Side-chain edits in a minibinder against a Bacteroidales immunity protein

The target, an Immunity protein 40 domain-containing protein from Bacteroidales: MKKYYSLMELGIDAYAFPKQQALIIISKLKEKYVPILGGDVYCLNNRLITDSYDSWYCNLEAGETQQHFVERSCLVAKKYIENYPENDIVKKLFSIVTETDIFKYIE

The starting binder, 78 residues long: NEEEERVVAFLESILPELQRYIDELLERGISEEEFEAAVLEFLKEAAGGDDELAELAFEKYRRRLARMYHRAQRRAAQ

Structure prediction before any mutation:
Amino acid sequence: MKKYYSLMELGIDAYAFPKQQALIIISKLKEKYVPILGGDVYCLNNRLITDSYDSWYCNLEAGETQQHFVERSCLVAKKYIENYPENDIVKKLFSIVTETDIFKYIE
Amino acid sequence: NEEEERVVAFLESILPELQRYIDELLERGISEEEFEAAVLEFLKEAAGGDDELAELAFEKYRRRLARMYHRAQRRAAQ
């Protein structure tokens, strides 16, 4: 299984990641103080990628500091991905949405 | 699940039109309630009077809609 997959076959200029790689990326984003605005879930079945339309989001709340938002948004993303159901037949891929491009956090 | 597959297929069939409409709505600066209502009405029309399908599609897409709306609001405030 690759560490990341291009979504260009779906017309999306982004990448999606298996659970473990997504969790590594979240840890790197937290270290760099980058908030996670949300993400999307895709299905990988025998090399075919489809959109599940499952997603999460996290918005800055009134009175919340930027530092607290970064920590909270990364925790929300981590919990969502950790708890997302998977099976051996249809693997799941997670895209992670930030304000700017996340390519520099991909190994 | 047959219901989920039907909802996903519906969304896929109208996604380009839906995305264009969402982009237009976000440019108008309307409230989140107005945005959601407009999207739901679009889905009802696209579903050809199948309001249950439209409501299920709205619920499935709702979190993505919320993310788009709040991202647009943050950018407008910068």

The site combined target strands and loops. Binder helices 1 and 3 gathered around target Tyr53, a loop residue near the acidic Asp40, Asp51 and Asp54. The arginine-rich helix 3 continued across target strand residues Tyr57, Leu37 and Val97 to a loop bearing Thr98 and Glu99.

All structures and outcomes here were computed predictions, not measurements. Each mutant was built from and compared with the parent sequence, the best design up to that point.

1. The complex with the Val8Leu, Ala66Phe, Arg67Leu and His70Asp mutant was predicted to be less tight than with the parent sequence. No reliable pose emerged. Binder Arg67 had formed a salt bridge with target Asp40, which leucine cannot do, but any of the edits could have contributed.

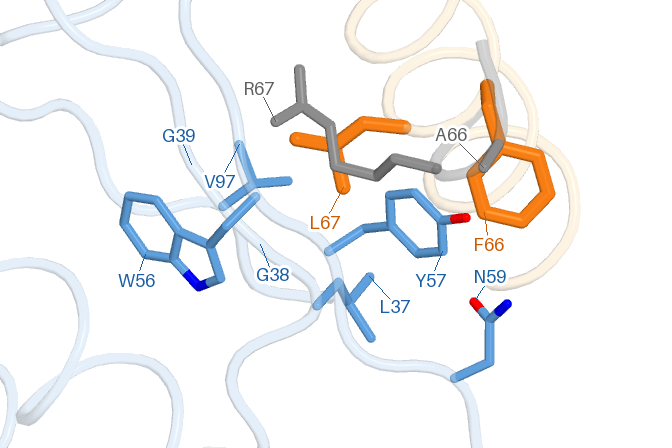
Arg67Leu and Ala66Phe near target Leu37, Tyr57 and Val97, with old side chains gray, new ones orange and target residues blue. Throughout, dashed lines are the polar contacts of just the one model drawn; a bond that most other predictions lack is treated as absent in the text.

2. Relative to the parent sequence, Glu12Lys seemed to leave predicted complex formation about unchanged, and it was not kept. The helix 1 glutamate had rested against target Tyr53, whereas lysine only grazed it. Neither that packing nor the negative charge appeared essential in this setting.

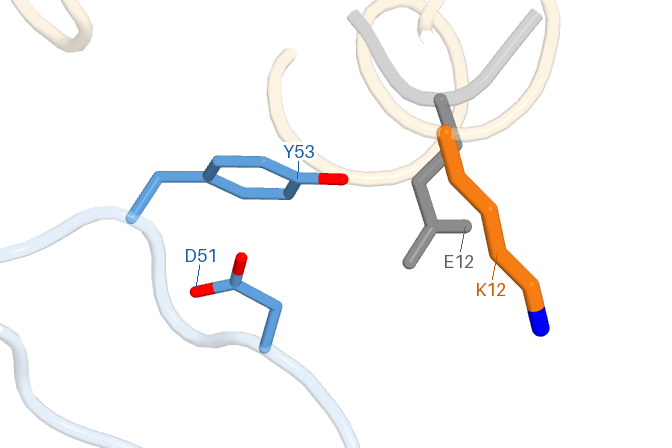
Glu12Lys beside target Asp51 and Tyr53.

3. The short version for Val8Ile, Leu11Gly, Val39Ile and Arg63Asp: much worse predicted binding. The mutant could not be placed with confidence. Glycine removed a side chain that had met target Tyr53, and it tends to destabilize helices. Aspartate replaced an arginine that had lain against target Ser55 and Tyr57. Both were plausible causes, though neither was isolated.

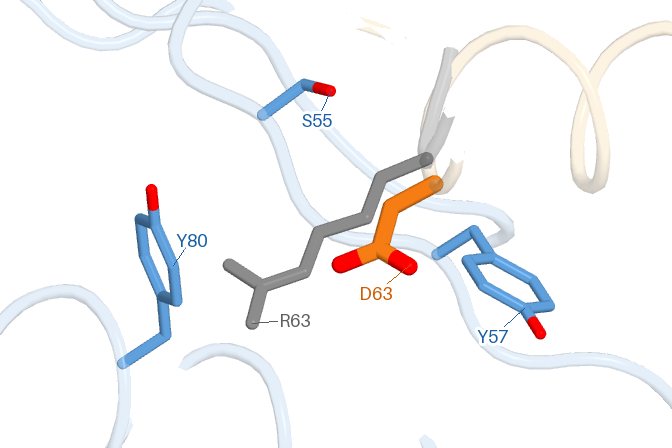
Arg63Asp laid onto the parent pose, near target Ser55, Tyr57 and Tyr80.

4. All told, the Leu11Phe, Glu12Leu, Lys60Phe and Arg71Asp mutant was expected to bind far more weakly. Its position on the target was uncertain. Binder Lys60 had paired with target Asp54, so losing its charge may have hurt, as may a bulkier residue 11 beside target Tyr53.

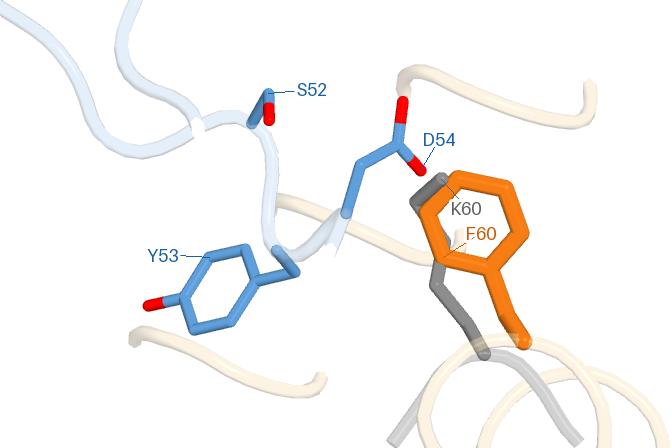
Lys60Phe overlaid on the parent pose, with target Tyr53 and Asp54.

5. The Leu11Trp complex was computed to be far less tight than that of the parent sequence. Leucine on helix 1 had fitted against target Tyr53, and tryptophan gave no dependable pose. Both are hydrophobic, so the larger ring probably failed on size or shape.

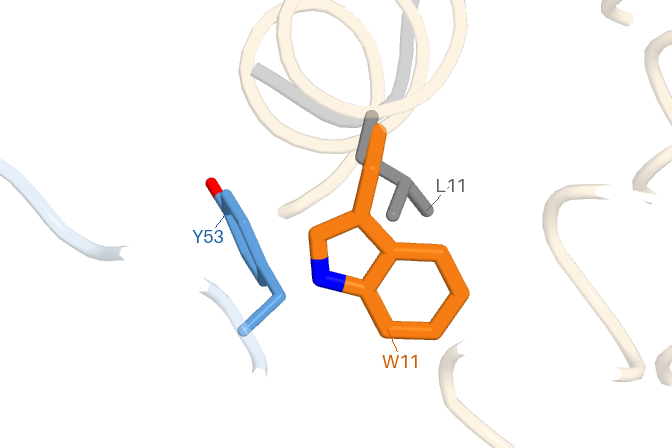
Leu11Trp laid onto the parent pose beside target Tyr53.

6. Compared with the parent sequence, Arg67Glu seemed to strongly disfavor the modelled complex. This helix 3 arginine had packed against target Leu37, Gly38, Tyr57 and Val97, hydrogen-bonded to the Gly39 backbone and paired with Asp40. Glutamate yielded no trustworthy pose, but it would presumably forfeit the polar interactions and repel that aspartate.

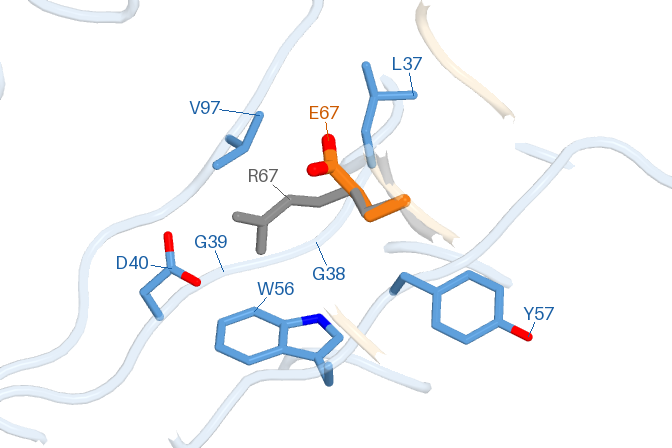
Arg67Glu overlaid on the parent pose, among target Leu37, Gly39, Asp40 and Tyr57.

7. In short, Arg71Leu gave better predicted binding, and it entered the parent sequence. Arginine, late in helix 3, had touched target Leu37 and hydrogen-bonded to the Thr98 backbone. Leucine gave up that bond but packed against target Leu37 and Glu99, while binder Arg75 gained a hydrogen bond to the Glu99 backbone. A compact nonpolar side chain apparently suited this spot.

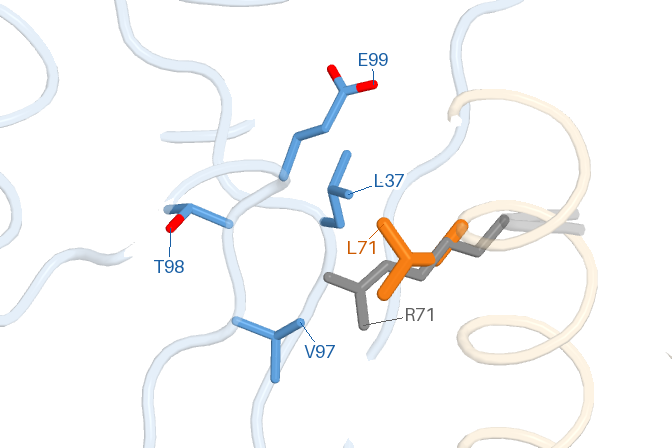
Arg71Leu near target Leu37, Thr98 and Glu99.

8. Overall, the Lys60Ala mutant was predicted to bind far more weakly. Alanine on helix 3 lost the salt bridge to target Asp54 and scarcely reached Tyr53, and binder Glu12 also stopped packing against that ring. Lysine seemed to do two jobs, packing with its hydrocarbon stem and pairing with its charged tip.

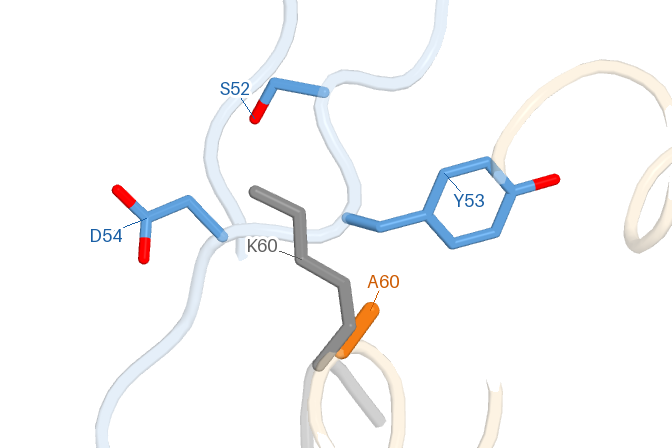
Lys60Ala beside target Tyr53 and Asp54.

9. The Arg67Phe complex was modelled as much less tight than that of the parent sequence. Phenylalanine still packed against target Leu37, Gly38, Tyr57 and Val97, but the pose changed, and the bonds to target Asp40 and the Gly39 backbone disappeared. Packing alone apparently could not replace arginine's polar head.

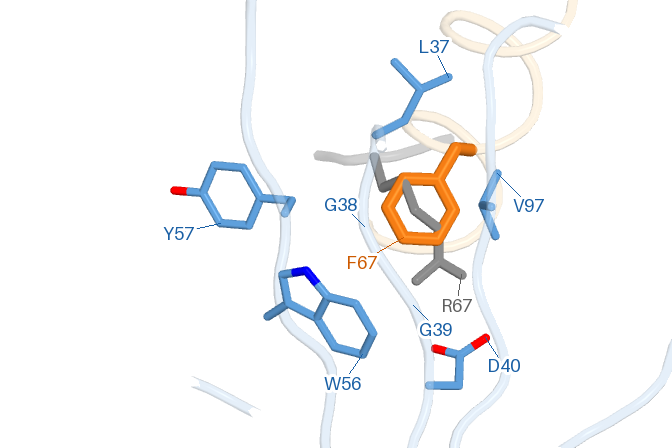
Arg67Phe among target Leu37, Asp40, Tyr57 and Val97.

10. Relative to the parent sequence, Arg75Tyr was predicted to disfavor complex formation. Near the end of helix 3, tyrosine preserved the hydrogen bond to the target Glu99 backbone, but binder Leu71 lost its packing against that residue. Removing a positive charge near a glutamate may also have mattered.

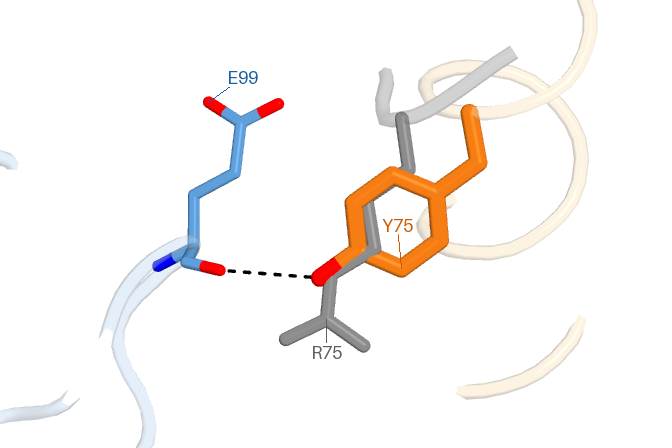
Arg75Tyr beside target Glu99.

11. The short version for Leu11Lys, Arg64Trp, Ala66Gly and Leu71His: far worse expected binding. No convincing pose was found. Binder Arg64 had formed salt bridges with target Asp40 and Asp51, which tryptophan cannot supply. The other edits replaced nonpolar side chains facing target Tyr53, Tyr57 and Leu37, so blame could not be assigned.

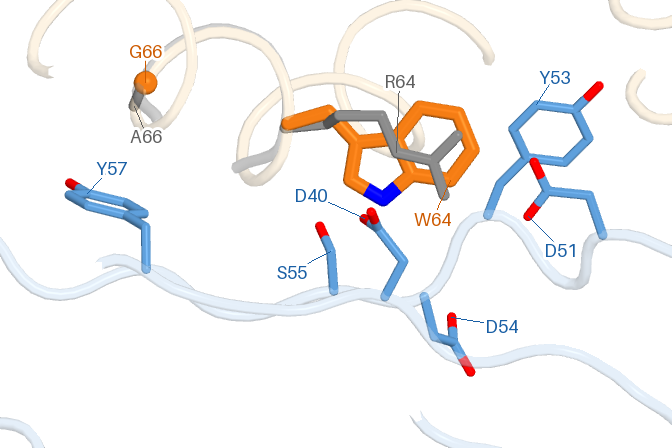
Arg64Trp and Ala66Gly laid onto the parent pose, near target Asp40, Asp51, Tyr53 and Tyr57.

12. All told, the Leu15Arg mutant was predicted to bind far more strongly, and it became the parent sequence. Leucine on helix 1 had only brushed target Tyr53. Arginine hydrogen-bonded to it and reached target Asp51, adding packing and a salt bridge. Binder Glu12 traded packing for a hydrogen bond to target Tyr53, although it now sat near the like-charged Asp51. Arginine's reach and charge probably explained the gain.

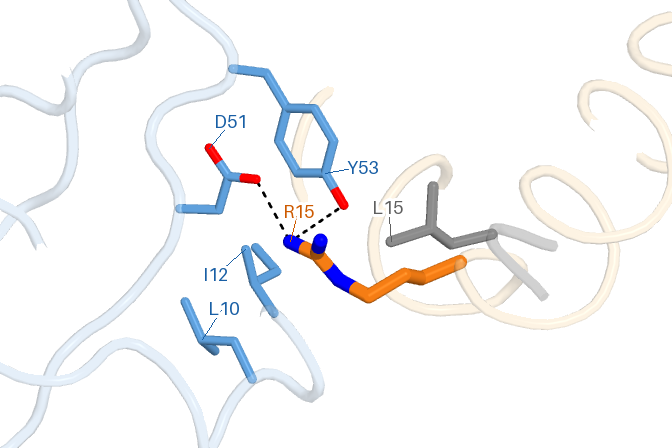
Leu15Arg near target Leu10, Ile12, Asp51 and Tyr53.

13. The complex with Leu11Val, Lys60His, Arg63Ala and Arg64Gly was computed to be far less tight than with the parent sequence. In an altered pose, binder Val11 and Ala63 made no lasting contact, Gly64 hardly met target Tyr53, and His60 offered target Asp54 a hydrogen bond in place of a salt bridge. The combined loss of charge and packing was the likely cause.

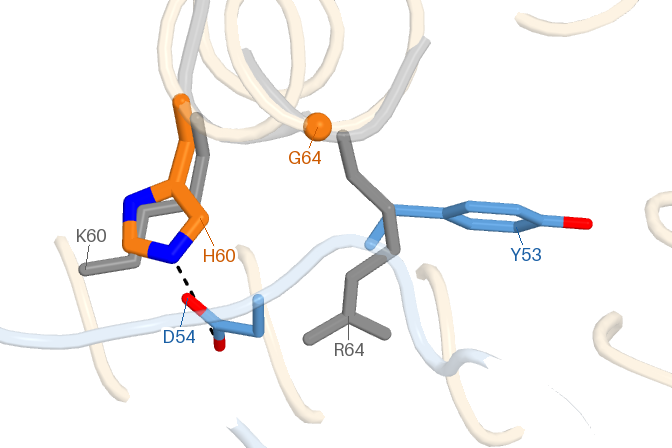
Arg64Gly and Lys60His near target Tyr53 and Asp54, with the old binder laid onto the new pose.

14. Against the parent sequence, Lys60Tyr seemed to disfavor the predicted complex. Tyrosine lost the salt bridge to target Asp54 and only skimmed Tyr53. Binder Arg15 also lost packing against target Asp51, and binder Arg64 its hydrogen bond to target Ser55. Together with the alanine result, this suggested a need for a flexible, positive side chain.

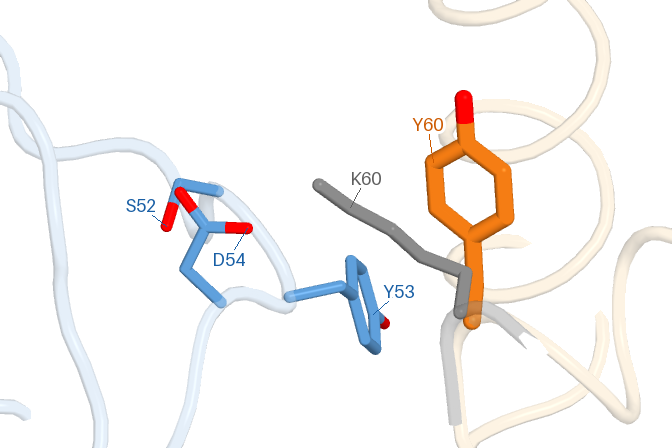
Lys60Tyr beside target Ser52, Tyr53 and Asp54.

15. In brief, Glu4Ser brought little or no change in predicted binding, and it was not kept. The glutamate, early in helix 1, had sat near target Asp54, while serine made no consistent contact. Any repulsion between the acids was presumably too mild to matter.

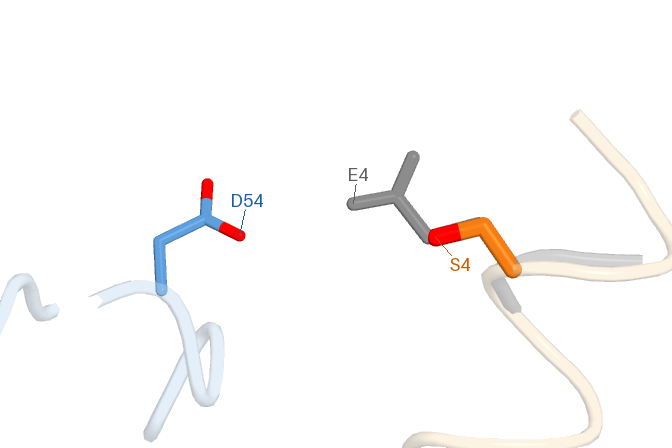
Glu4Ser near target Asp54.

16. Taken together, Val8Ile, Glu12Asp, Tyr61Leu and Leu71Val were predicted to strengthen binding, and all were kept. Binder Ile8 still packed against target Tyr53, while Leu61 largely withdrew from it. Binder Asp12 added a backbone hydrogen bond with that tyrosine and avoided glutamate's close approach to target Asp51. Binder Val71 met target Leu37 as binder Arg67 left it, and binder Arg75 gained contacts with target Thr98 and Glu99. No single edit could be credited.

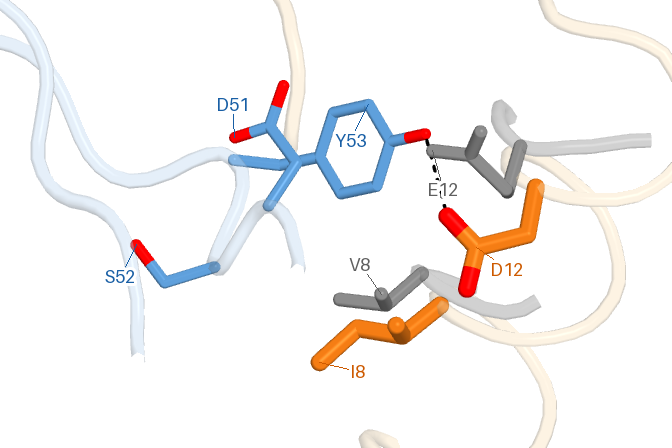
Val8Ile and Glu12Asp beside target Asp51, Ser52 and Tyr53.

The best design overall ranked far above the start and had a confidently predicted interface. It differed from the start by Val8Ile, Glu12Asp, Leu15Arg, Tyr61Leu and Arg71Val.

Its sequence: NEEEERVIAFLDSIRPELQRYIDELLERGISEEEFEAAVLEFLKEAAGGDDELAELAFEKLRRRLARMYHVAQRRAAQ

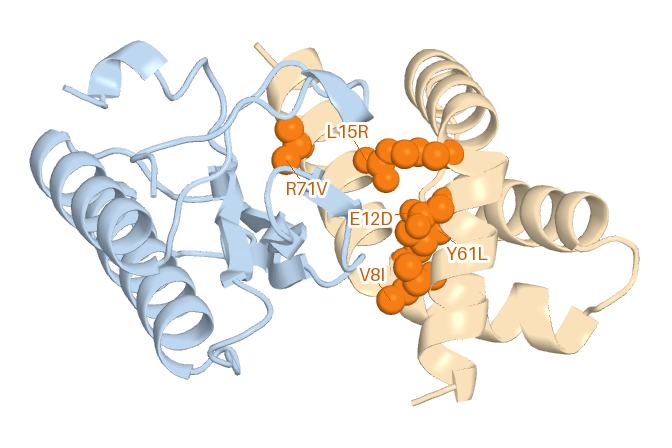
The whole final complex, with the target pale blue, the binder pale orange and side chains that differ from the start as orange spheres.

The predictions favored long, positive binder side chains facing the target's aspartates: Arg15 for Asp51, Lys60 for Asp54, Arg64 for Asp40 and Asp51, and Arg67 for Asp40. Single edits supported positions 15, 60 and 67, whereas Arg64 and its neighbor Arg63 were changed only in groups. Placement seemed to matter more than net charge, since lysine at binder position 12 gained nothing and leucine outperformed arginine at 71.

The favored design also surrounded target Tyr53 with aliphatic side chains at binder positions 8 and 11 and hydrogen-bonding partners at 12 and 15. It set a compact nonpolar residue at 71 against target Leu37 and kept arginine at 75 beside target Glu99. The predictions argued against tryptophan at binder position 11, alanine or tyrosine at 60, an acid or aromatic ring at 67, and tyrosine at 75.